# Reading the interface of a minibinder against a DUF7582 protein

The surface this binder covers combines a helical stretch carrying leucine and phenylalanine, a partly hydrophobic segment near the target's N-terminus, and a rim of charged and polar residues. The target is a DUF7582 domain-containing protein from Agaricineae, and the binder is an 87-residue minibinder. All structures here are computed, and computation, not experiment, decides whether a mutation strengthens, weakens or preserves binding.

Target sequence: MGNCFSGNKSDTGSLRDLFHRPGEVQPNLTAKEITAALEVVAKELQKRKQSVTIVAVGGAINTVLLKTRASTADVDFFGIDKRLPPGLTDAIKAAVKTVGINEGWLNNHTALFIDNDRINSLFAEAVNDNTIIFKKPGLTVLAAPWRYCLVAKLDKAGKSGAKAYDIDDAAAYLHELVKKTSGPVTKAKLRMWAKEFNISLSEGPVGRLATTYQAKYGKAGVID

Starting binder: MVKLEIYKEGDNVYVKLSMMVGGKIQSVHYLYDIKSGKLIELSEKDSKELQKKIDSKDPNVKKLKQESLGEDNPLKDARKIVKKVLQ

Computed backbone of the complex, before any changes:
């Protein structure tokens, strides 16, 4: 058997170590806690004479704006680019201290999945929609466009680690679209939007969305 | 979730897996061994060289696929997608 041997590494490399988080307790941030934390961030940015606009995705929209969930683990956002604005990091930390919430409560993890070619136009679309989650001097938080929220949630719902509430979240986003466009969304439109954002949309989550929306709202939200 | 990117340079197939950790992108680059179907982690030197080519949009390095993965077993999921892409 080899004495001094440097073999090929297995596919159980260093990235697996980064993903290993067994038994981690997920935070439960309420709308009240999130709003209080955002107020701290706004005040800190205002003290720095900054005015920051960010776009939220995911469960924070459901918790704070739509009120369809009692809590969420974090506020996931993207900005005009993939970097955190300089003052925002310090403001996030100040909110942790002041409100007593988890350090990762406001993060830009979703930015990784938005192409550099697309992030500016998606941000501009959110600005044009002007769906305000929070607005105070120093900080504006907008909801991402509903079409993006929807396909991004459906993507998550089709992957390992999907949560039971993912389809309910998607149904709420679909409902905002149905209200805005006065009608259901076709499966072709969902596929088109998913393709625009480089999302491989699975049929299972789409079917569950259609069933859940019909059950919740008494009408078709997804059609062929 | 984990971001998967698949690149081809000549006969070599590379896989990049990324996630955001503490507001910073953490990435690992692999060579896909076509014979074994395994992902072999690149050295720090080779990883930096590949990333430099990706960043500069080297015409000899072509992106074949980009996809999101769940976090339960991203290496296993990546192998399946690479195999399918190379069909």
């Amino acid at each position: 058997m080899g004495n001094c041997f440097s073999g090929n590494k297995s596919d159980t490399g260093s990235l697996r170590d980064l993903f290993h988080r067994p038994g981690e307790v997920q935070p439960n941030l309420t709308a009240k806690e999130i709003t209080a934390a955002l107020e701290v961030v706004a005040k800190e940015l205002q003290k720095r004479k900054q005015s920051v606009t960010i776009v939220a995705v995911g469960g924070a929209i459901n918790t704070v704006l739509l009120k369809t969930r009692a809590s969420t683990a974090d506020v996931d956002f993207f900005g005009i680019d993939k970097r955190l604005p300089p003052g925002l990091t310090d403001a996030i930390k100040a909110a942790v201290k002041t409100v007593g919430i988890n350090e990762g409560w406001l993060n830009n993890h979703t930015a990784l999945f938005i192409d550099n070619d697309r992030i500016n136009s998606l941000f501009a679309e959110a600005v044009n929609d002007n769906t305000i989650i929070f607005k105070k001097p120093g900080l504006t938080v907008l909801a991402a466009p509903w079409r993006y929220c929807l396909v991004a949630k459906l993507d998550k719902a089709g992957k390992s680690g999907a949560k039971a509430y993912d389809i309910d979240d998607a149904a709420a986003y679909l409902h905002e679209l149905v209200k805005k466009t006065s009608g259901p969304v076709t499966k072709a439109k969902l596929r088109m939007w998913a393709k625009e954002f480089n999302i491989s949309l699975s049929e299972g989550p789409v079917g569950r969305l259609a069933t859940t929306y019909q059950a919740k709202y008494g009408k078709a939200g997804v059609i062929d | 979730m984990v971001k998967l990117e698949i690149y081809k340079e000549g006969d070599n197939v590379y896989v990049k897996l990324s996630m955001m950790v503490g507001g910073k992108i953490q990435s690992v680059h692999y060579l896909y061994d076509i014979k074994s179907g395994k992902l072999i982690e690149l050295s720090e030197k080779d990883s930096k060289e590949l990333q430099k080519k990706i960043d500069s949009k080297d015409p000899n390095v072509k992106k074949l696929k980009q996809e999101s993965l769940g976090e339960d077993n991203p290496l296993k999921d990546a192998r399946k997608i690479v195999k399918k892409v190379l069909q």

At the start, the binder's M1, K3, M20, I25 and S68 gather around target L112 and F113. Binder V2, L17, M19 and Q26 meet target L15, L18 and F19, while binder E67 forms a salt bridge with target K159. Each variant is built on the running best and compared with it.

## E to Q at position 41, E to W at position 67, L to F at position 75

Together, these mutations are predicted to weaken binding. Binder E41, on the fourth strand, had hydrogen-bonded to target S14, and L75, in the second helix, had rested against target D11. Tryptophan cannot replace the fifth-strand salt bridge from binder E67 to target K159, which is one plausible cost. The variant has no reliable modelled pose, however, and the starting design stays.

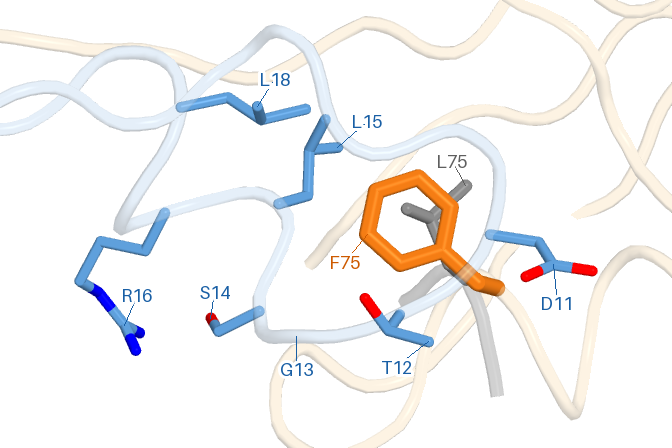
L to F at position 75 near target D11, S14, L15 and L18, with the old side chain gray, the new one orange and target residues blue. Each close-up shows one of several predicted models, with close polar atoms joined by dashes; only those that persist from model to model count as bonds in the text.

## G to L at position 22

Introducing G to L at position 22 increases the binder's predicted affinity. This loop glycine had no steady contact. Leucine packs against target L84, and the backbones of binder L22 and G23 hydrogen-bond to target N108. The binder shifts and gives up some contacts, including M20 against target H109, but the new hydrophobic contact and loop hydrogen bonds probably outweigh them. This becomes the running best.

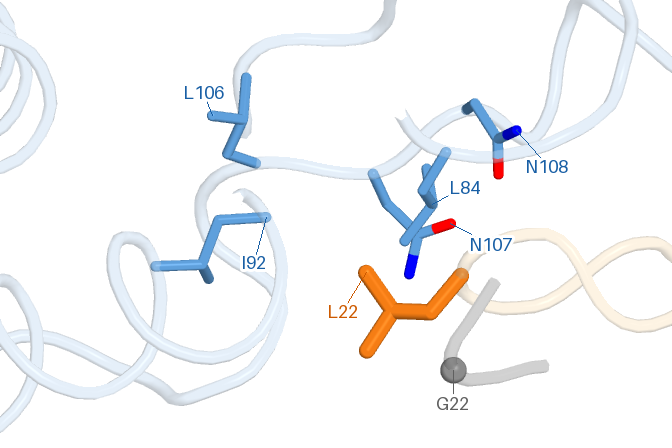
G to L at position 22 near target L84, I92 and N108, with the old binder laid onto the new pose.

## M to W at position 19, Y to M at position 30, L to Q at position 69

The binder bearing these mutations is predicted to stick far worse than the running best. Its second-strand M19 had packed on target F19, whereas Y30 and L69 only grazed target S14 and K159, respectively. Rigid tryptophan may not fit where flexible methionine did, or the other mutations may disturb the binder's sheet. No dependable pose emerges to settle the question.

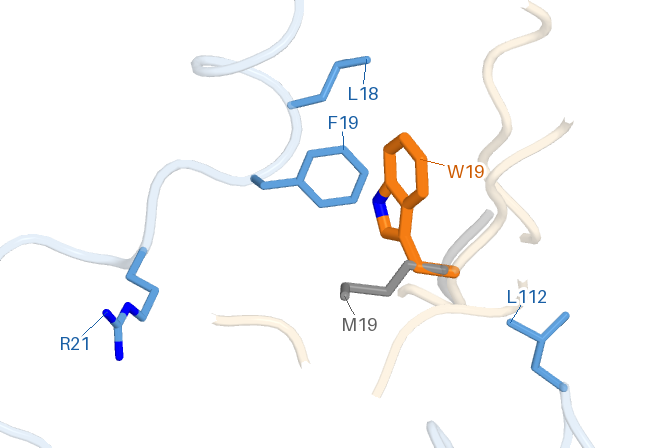
M to W at position 19 beside target L18, F19, R21 and L112.

## M to P at position 1, P to V at position 74, A to S at position 78

Under these mutations, predicted affinity moves sharply downward. Binder M1 had reached target F113, K156 and K159; the shorter proline keeps F113 and meets H109, but loses both lysines. In the second helix, binder V74 finds target F19, while position 78 stays out of contact. The shifted pose also loses hydrogen bonds from binder K3 to target L112 and binder S68 to target D155, which may matter more than the added packing.

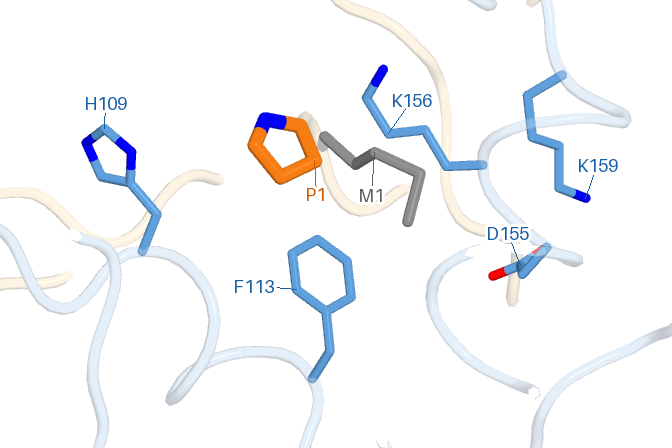
M to P at position 1 among target H109, F113, K156 and K159.

## G to Y at position 23

G to Y at position 23 is predicted to weaken binding greatly. The binder's loop glycine had made a backbone hydrogen bond to target N108. Glycine permits backbone angles that tyrosine disfavors, but with no credible pose for the variant, the contacts cannot explain the drop.

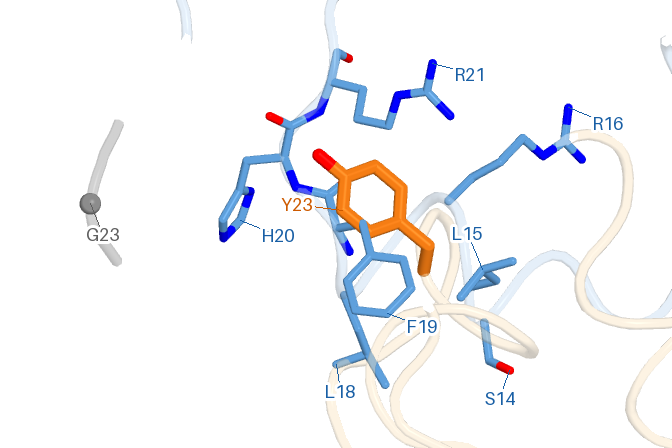
G to Y at position 23, with the variant laid onto the earlier design's pose and target S14 through R21 drawn.

## M to V at position 20

Introducing M to V at position 20 decreases predicted affinity. From the binder's second strand, methionine had spanned target K82, N108, A111 and L112, whereas valine packs only on H109. The pose shifts, and the neighboring binder loop loses its hold on target L84 and N108. A short, branched side chain seems unable to cover this stretch.

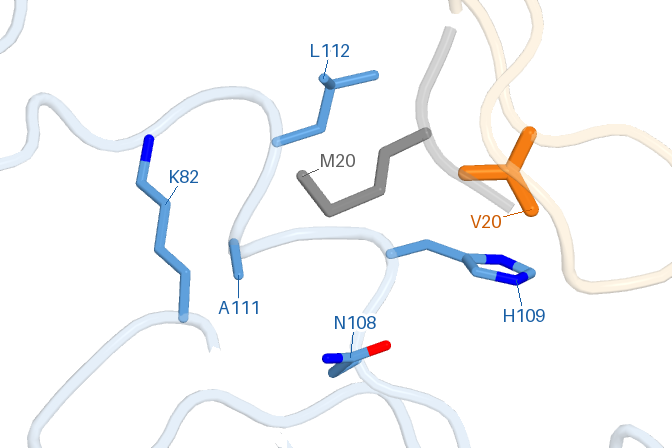
M to V at position 20 among target K82, N108, H109, A111 and L112.

## E to I at position 41, Q to L at position 66, E to M at position 71

With these mutations, the binder is expected to stick much less well than the running best. Binder E41 had lain against target N3, Q66 had brushed target D115 and N198, and E71 had brushed target S160. All become hydrophobic beside polar partners, a likely mismatch, although the model cannot place this variant with confidence.

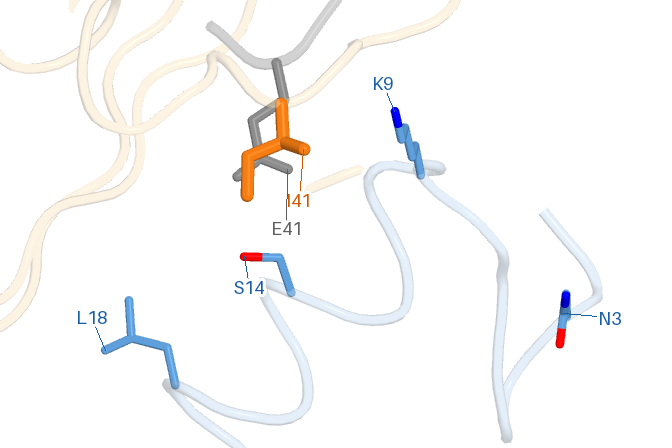
E to I at position 41 near target N3, K9, S14 and L18.

## Y to W at position 30, E to K at position 71, K to E at position 76

Under this combination, computed affinity moves downward. Binder W30 loses the tyrosine's faint contact with target S14, K71 only skims target H109 and S160, and position 76 stays clear of the target. These local differences explain little, though the shifted pose again loses the hydrogen bond from binder K3 to target L112.

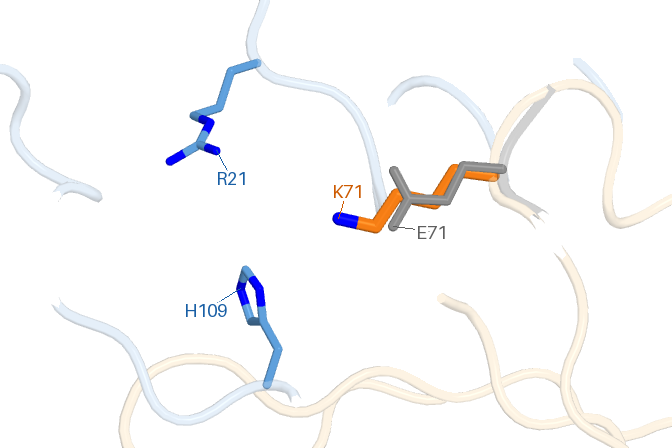
E to K at position 71 near target R21 and H109.

## M to S at position 20, Q to L at position 26, E to A at position 41

These mutations are predicted to weaken binding severely, and no trustworthy pose remains. Binder Q26, on the third strand, had packed on target F19, and binder E41 on target N3. Serine is too small to reproduce the broad packing of binder M20, which fits the valine result, but the other mutations may share the blame.

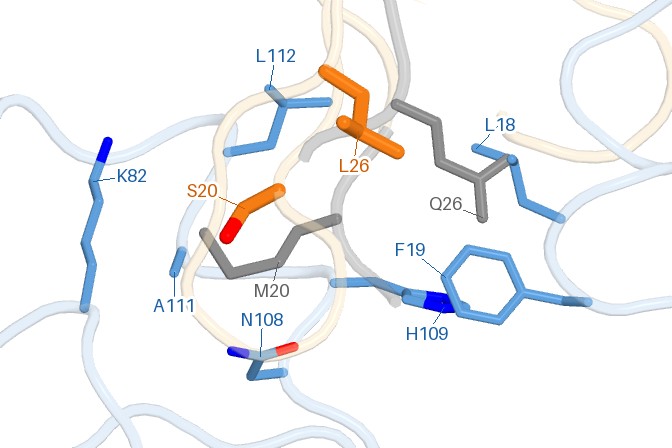
M to S at position 20 and Q to L at position 26, with target F19, N108, H109 and L112.

## L to F at position 22, Q to M at position 26, Y to M at position 30

Introducing these mutations greatly decreases predicted affinity. Binder F22 makes no steady contact where leucine had engaged target L84 and N108, so a larger hydrophobic group does not guarantee more packing. In the shifted pose, binder position 26 moves from target F19 to L18, and position 30 leaves the interface. The lost loop contacts are a plausible, unisolated cause.

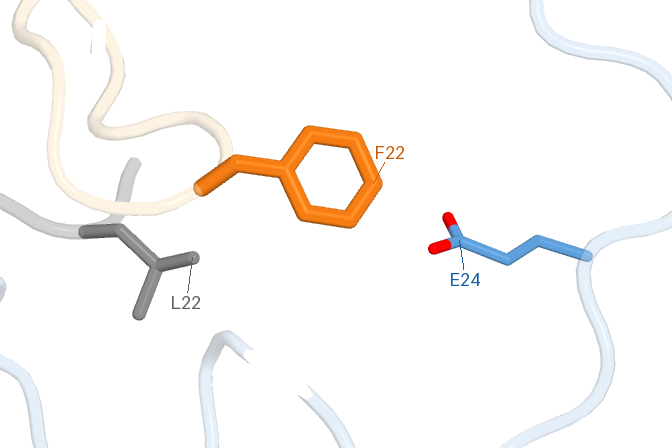
L to F at position 22 near target E24, with the old binder laid onto the new pose.

## E to T at position 41

The binder bearing E to T at position 41 is predicted to stick about as well as the running best, and is not kept. Glutamate had packed on target N3, while threonine just grazes target C4 and F5, suggesting that this peripheral contact matters little. The hydrogen bond from binder K3 to target L112 disappears here too, so its loss need not be costly.

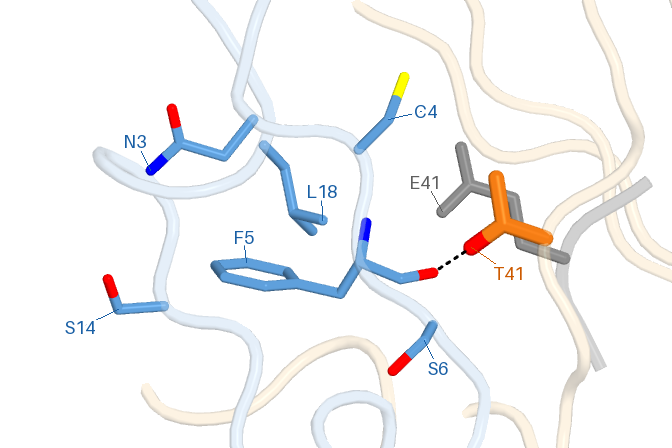
E to T at position 41 beside target N3, C4 and F5.

## G to Y at position 23, S to A at position 27, E to T at position 41

Under these mutations, predicted affinity moves upward, and all are carried into the new running best. The pose shifts, and binder Y23 takes over target L84 from binder L22, also packing on target I92 and N107 and hydrogen-bonding to the backbone of target L106. Tyrosine suits such a site, offering a ring for hydrophobic side chains and a hydroxyl for polar groups.

Binder A27, previously out of contact, barely reaches target F19, and binder T41 barely reaches target G7. Since the same tyrosine fared badly alone, it appears to depend on one or both companions, for reasons their slight contacts do not reveal.

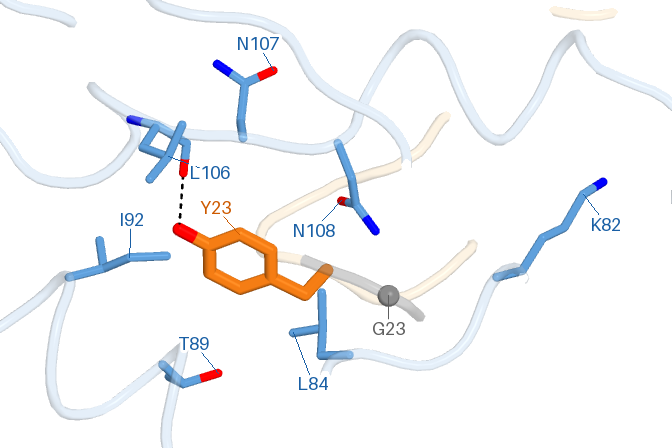
G to Y at position 23 among target L84, I92, L106 and N107.

## M to P at position 1, Y to G at position 23, T to E at position 41

This set of mutations is predicted to weaken binding greatly. Binder P1 trades target K156 for H109, G23 retains only glancing contacts in place of the tyrosine's packing, and E41 remains peripheral. Binder V21, L22 and Q26 also lose contacts with target R21, P22 and H20, respectively. The cost is probably spread over several sites.

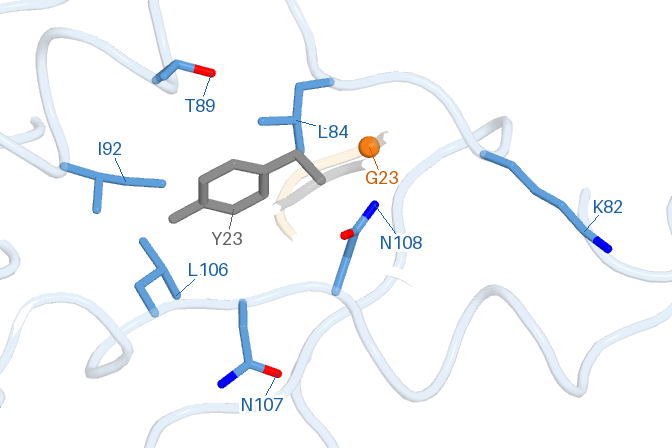
Y to G at position 23 near target K82, L84, I92 and N108.

## Y to G at position 23

Introducing Y to G at position 23 alone decreases predicted affinity. Glycine recovers its backbone hydrogen bond to target N108 but gives up target L84, I92, L106 and N107. Binder M20 also loses target H109. This comparison isolates the tyrosine: with binder A27 and T41 present, it contributes to modelled binding.

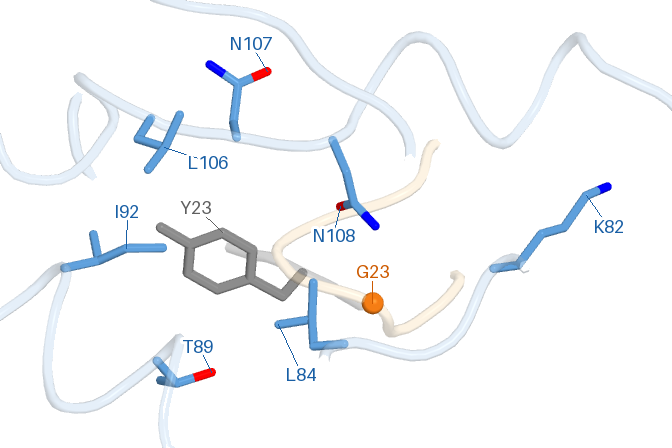
Y to G at position 23 beside target L84, I92, L106, N107 and N108.

## K to E at position 3

The binder bearing K to E at position 3 is predicted to stick far worse than the running best, with no convincing pose. Its first-strand lysine sits near target K82, so reversing the charge might look attractive. But that lysine also packs on target L112 and F113 and hydrogen-bonds to the L112 backbone. Glutamate is shorter and cannot donate a side-chain hydrogen bond, which probably outweighs any electrostatic benefit.

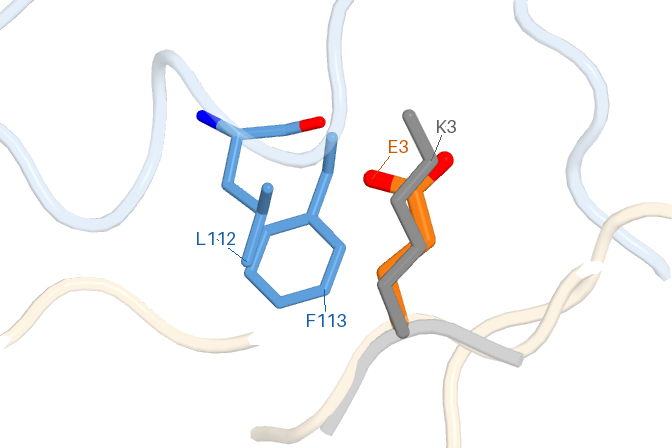
K to E at position 3 beside target L112 and F113.

## L to G at position 22, Y to G at position 23, T to E at position 41

Under these reversions, computed affinity moves steeply downward. Binder position 22 loses target P22, position 23 falls from extensive packing to a light touch on target N108, and position 41 stays marginal. Stripping the loop of both side chains is the likeliest explanation.

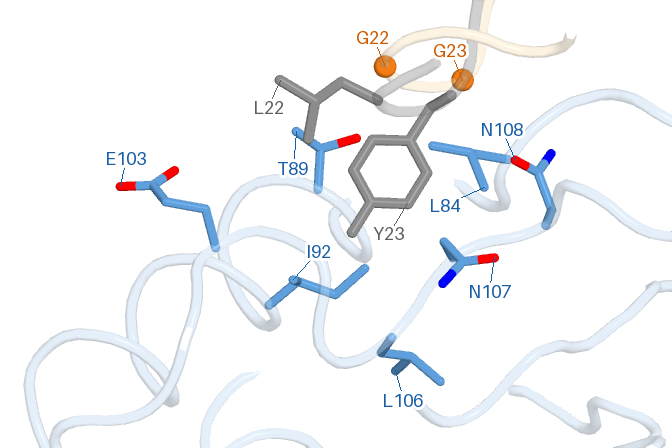
L to G at position 22 and Y to G at position 23, near target L84, I92, L106 and N108.

## The final design

The overall best carries G to L at position 22, G to Y at position 23, S to A at position 27 and E to T at position 41. Its modelled interface is confident, and it is predicted to bind far better than the start.

Final binder: MVKLEIYKEGDNVYVKLSMMVLYKIQAVHYLYDIKSGKLITLSEKDSKELQKKIDSKDPNVKKLKQESLGEDNPLKDARKIVKKVLQ

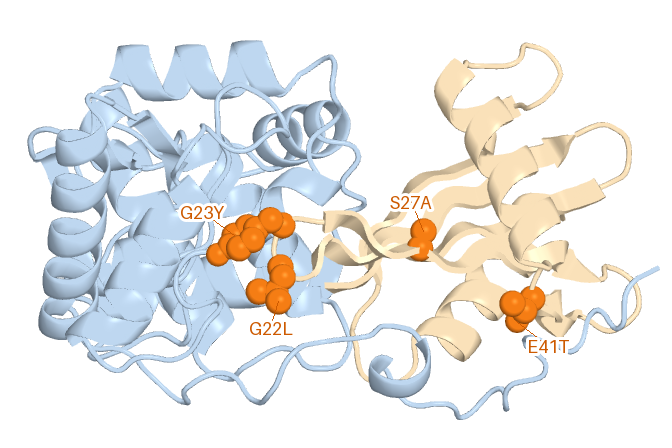
The whole final complex, with the target pale blue, the binder pale orange and side chains that differ from the start as orange spheres.

## What this target wants from a binder

The predictions favor long side chains against target H109, L112 and F113, especially lysine at binder position 3 and methionine at 20. They also favor leucine at 22 and tyrosine at 23, whose ring covers target L84 and I92. That tyrosine is favored in the company of A27 and T41, so these are best kept together.

The model also places binder M1 on target F113 and K156, M19 and Q26 on target F19, and P74 and L75 on target L18. Around the rim, binder E67 and S68 engage target K159 and D155, while binder E71 and R79 form salt bridges with target R21 and D11. None of these binder residues was changed alone, so their individual value is less certain.

The predictions argue against glutamate at binder position 3, shortening position 20, and returning the loop to glycines. More tentatively, they disfavor proline at 1, tryptophan at 19, phenylalanine at 22, and hydrophobic replacements along the polar rim.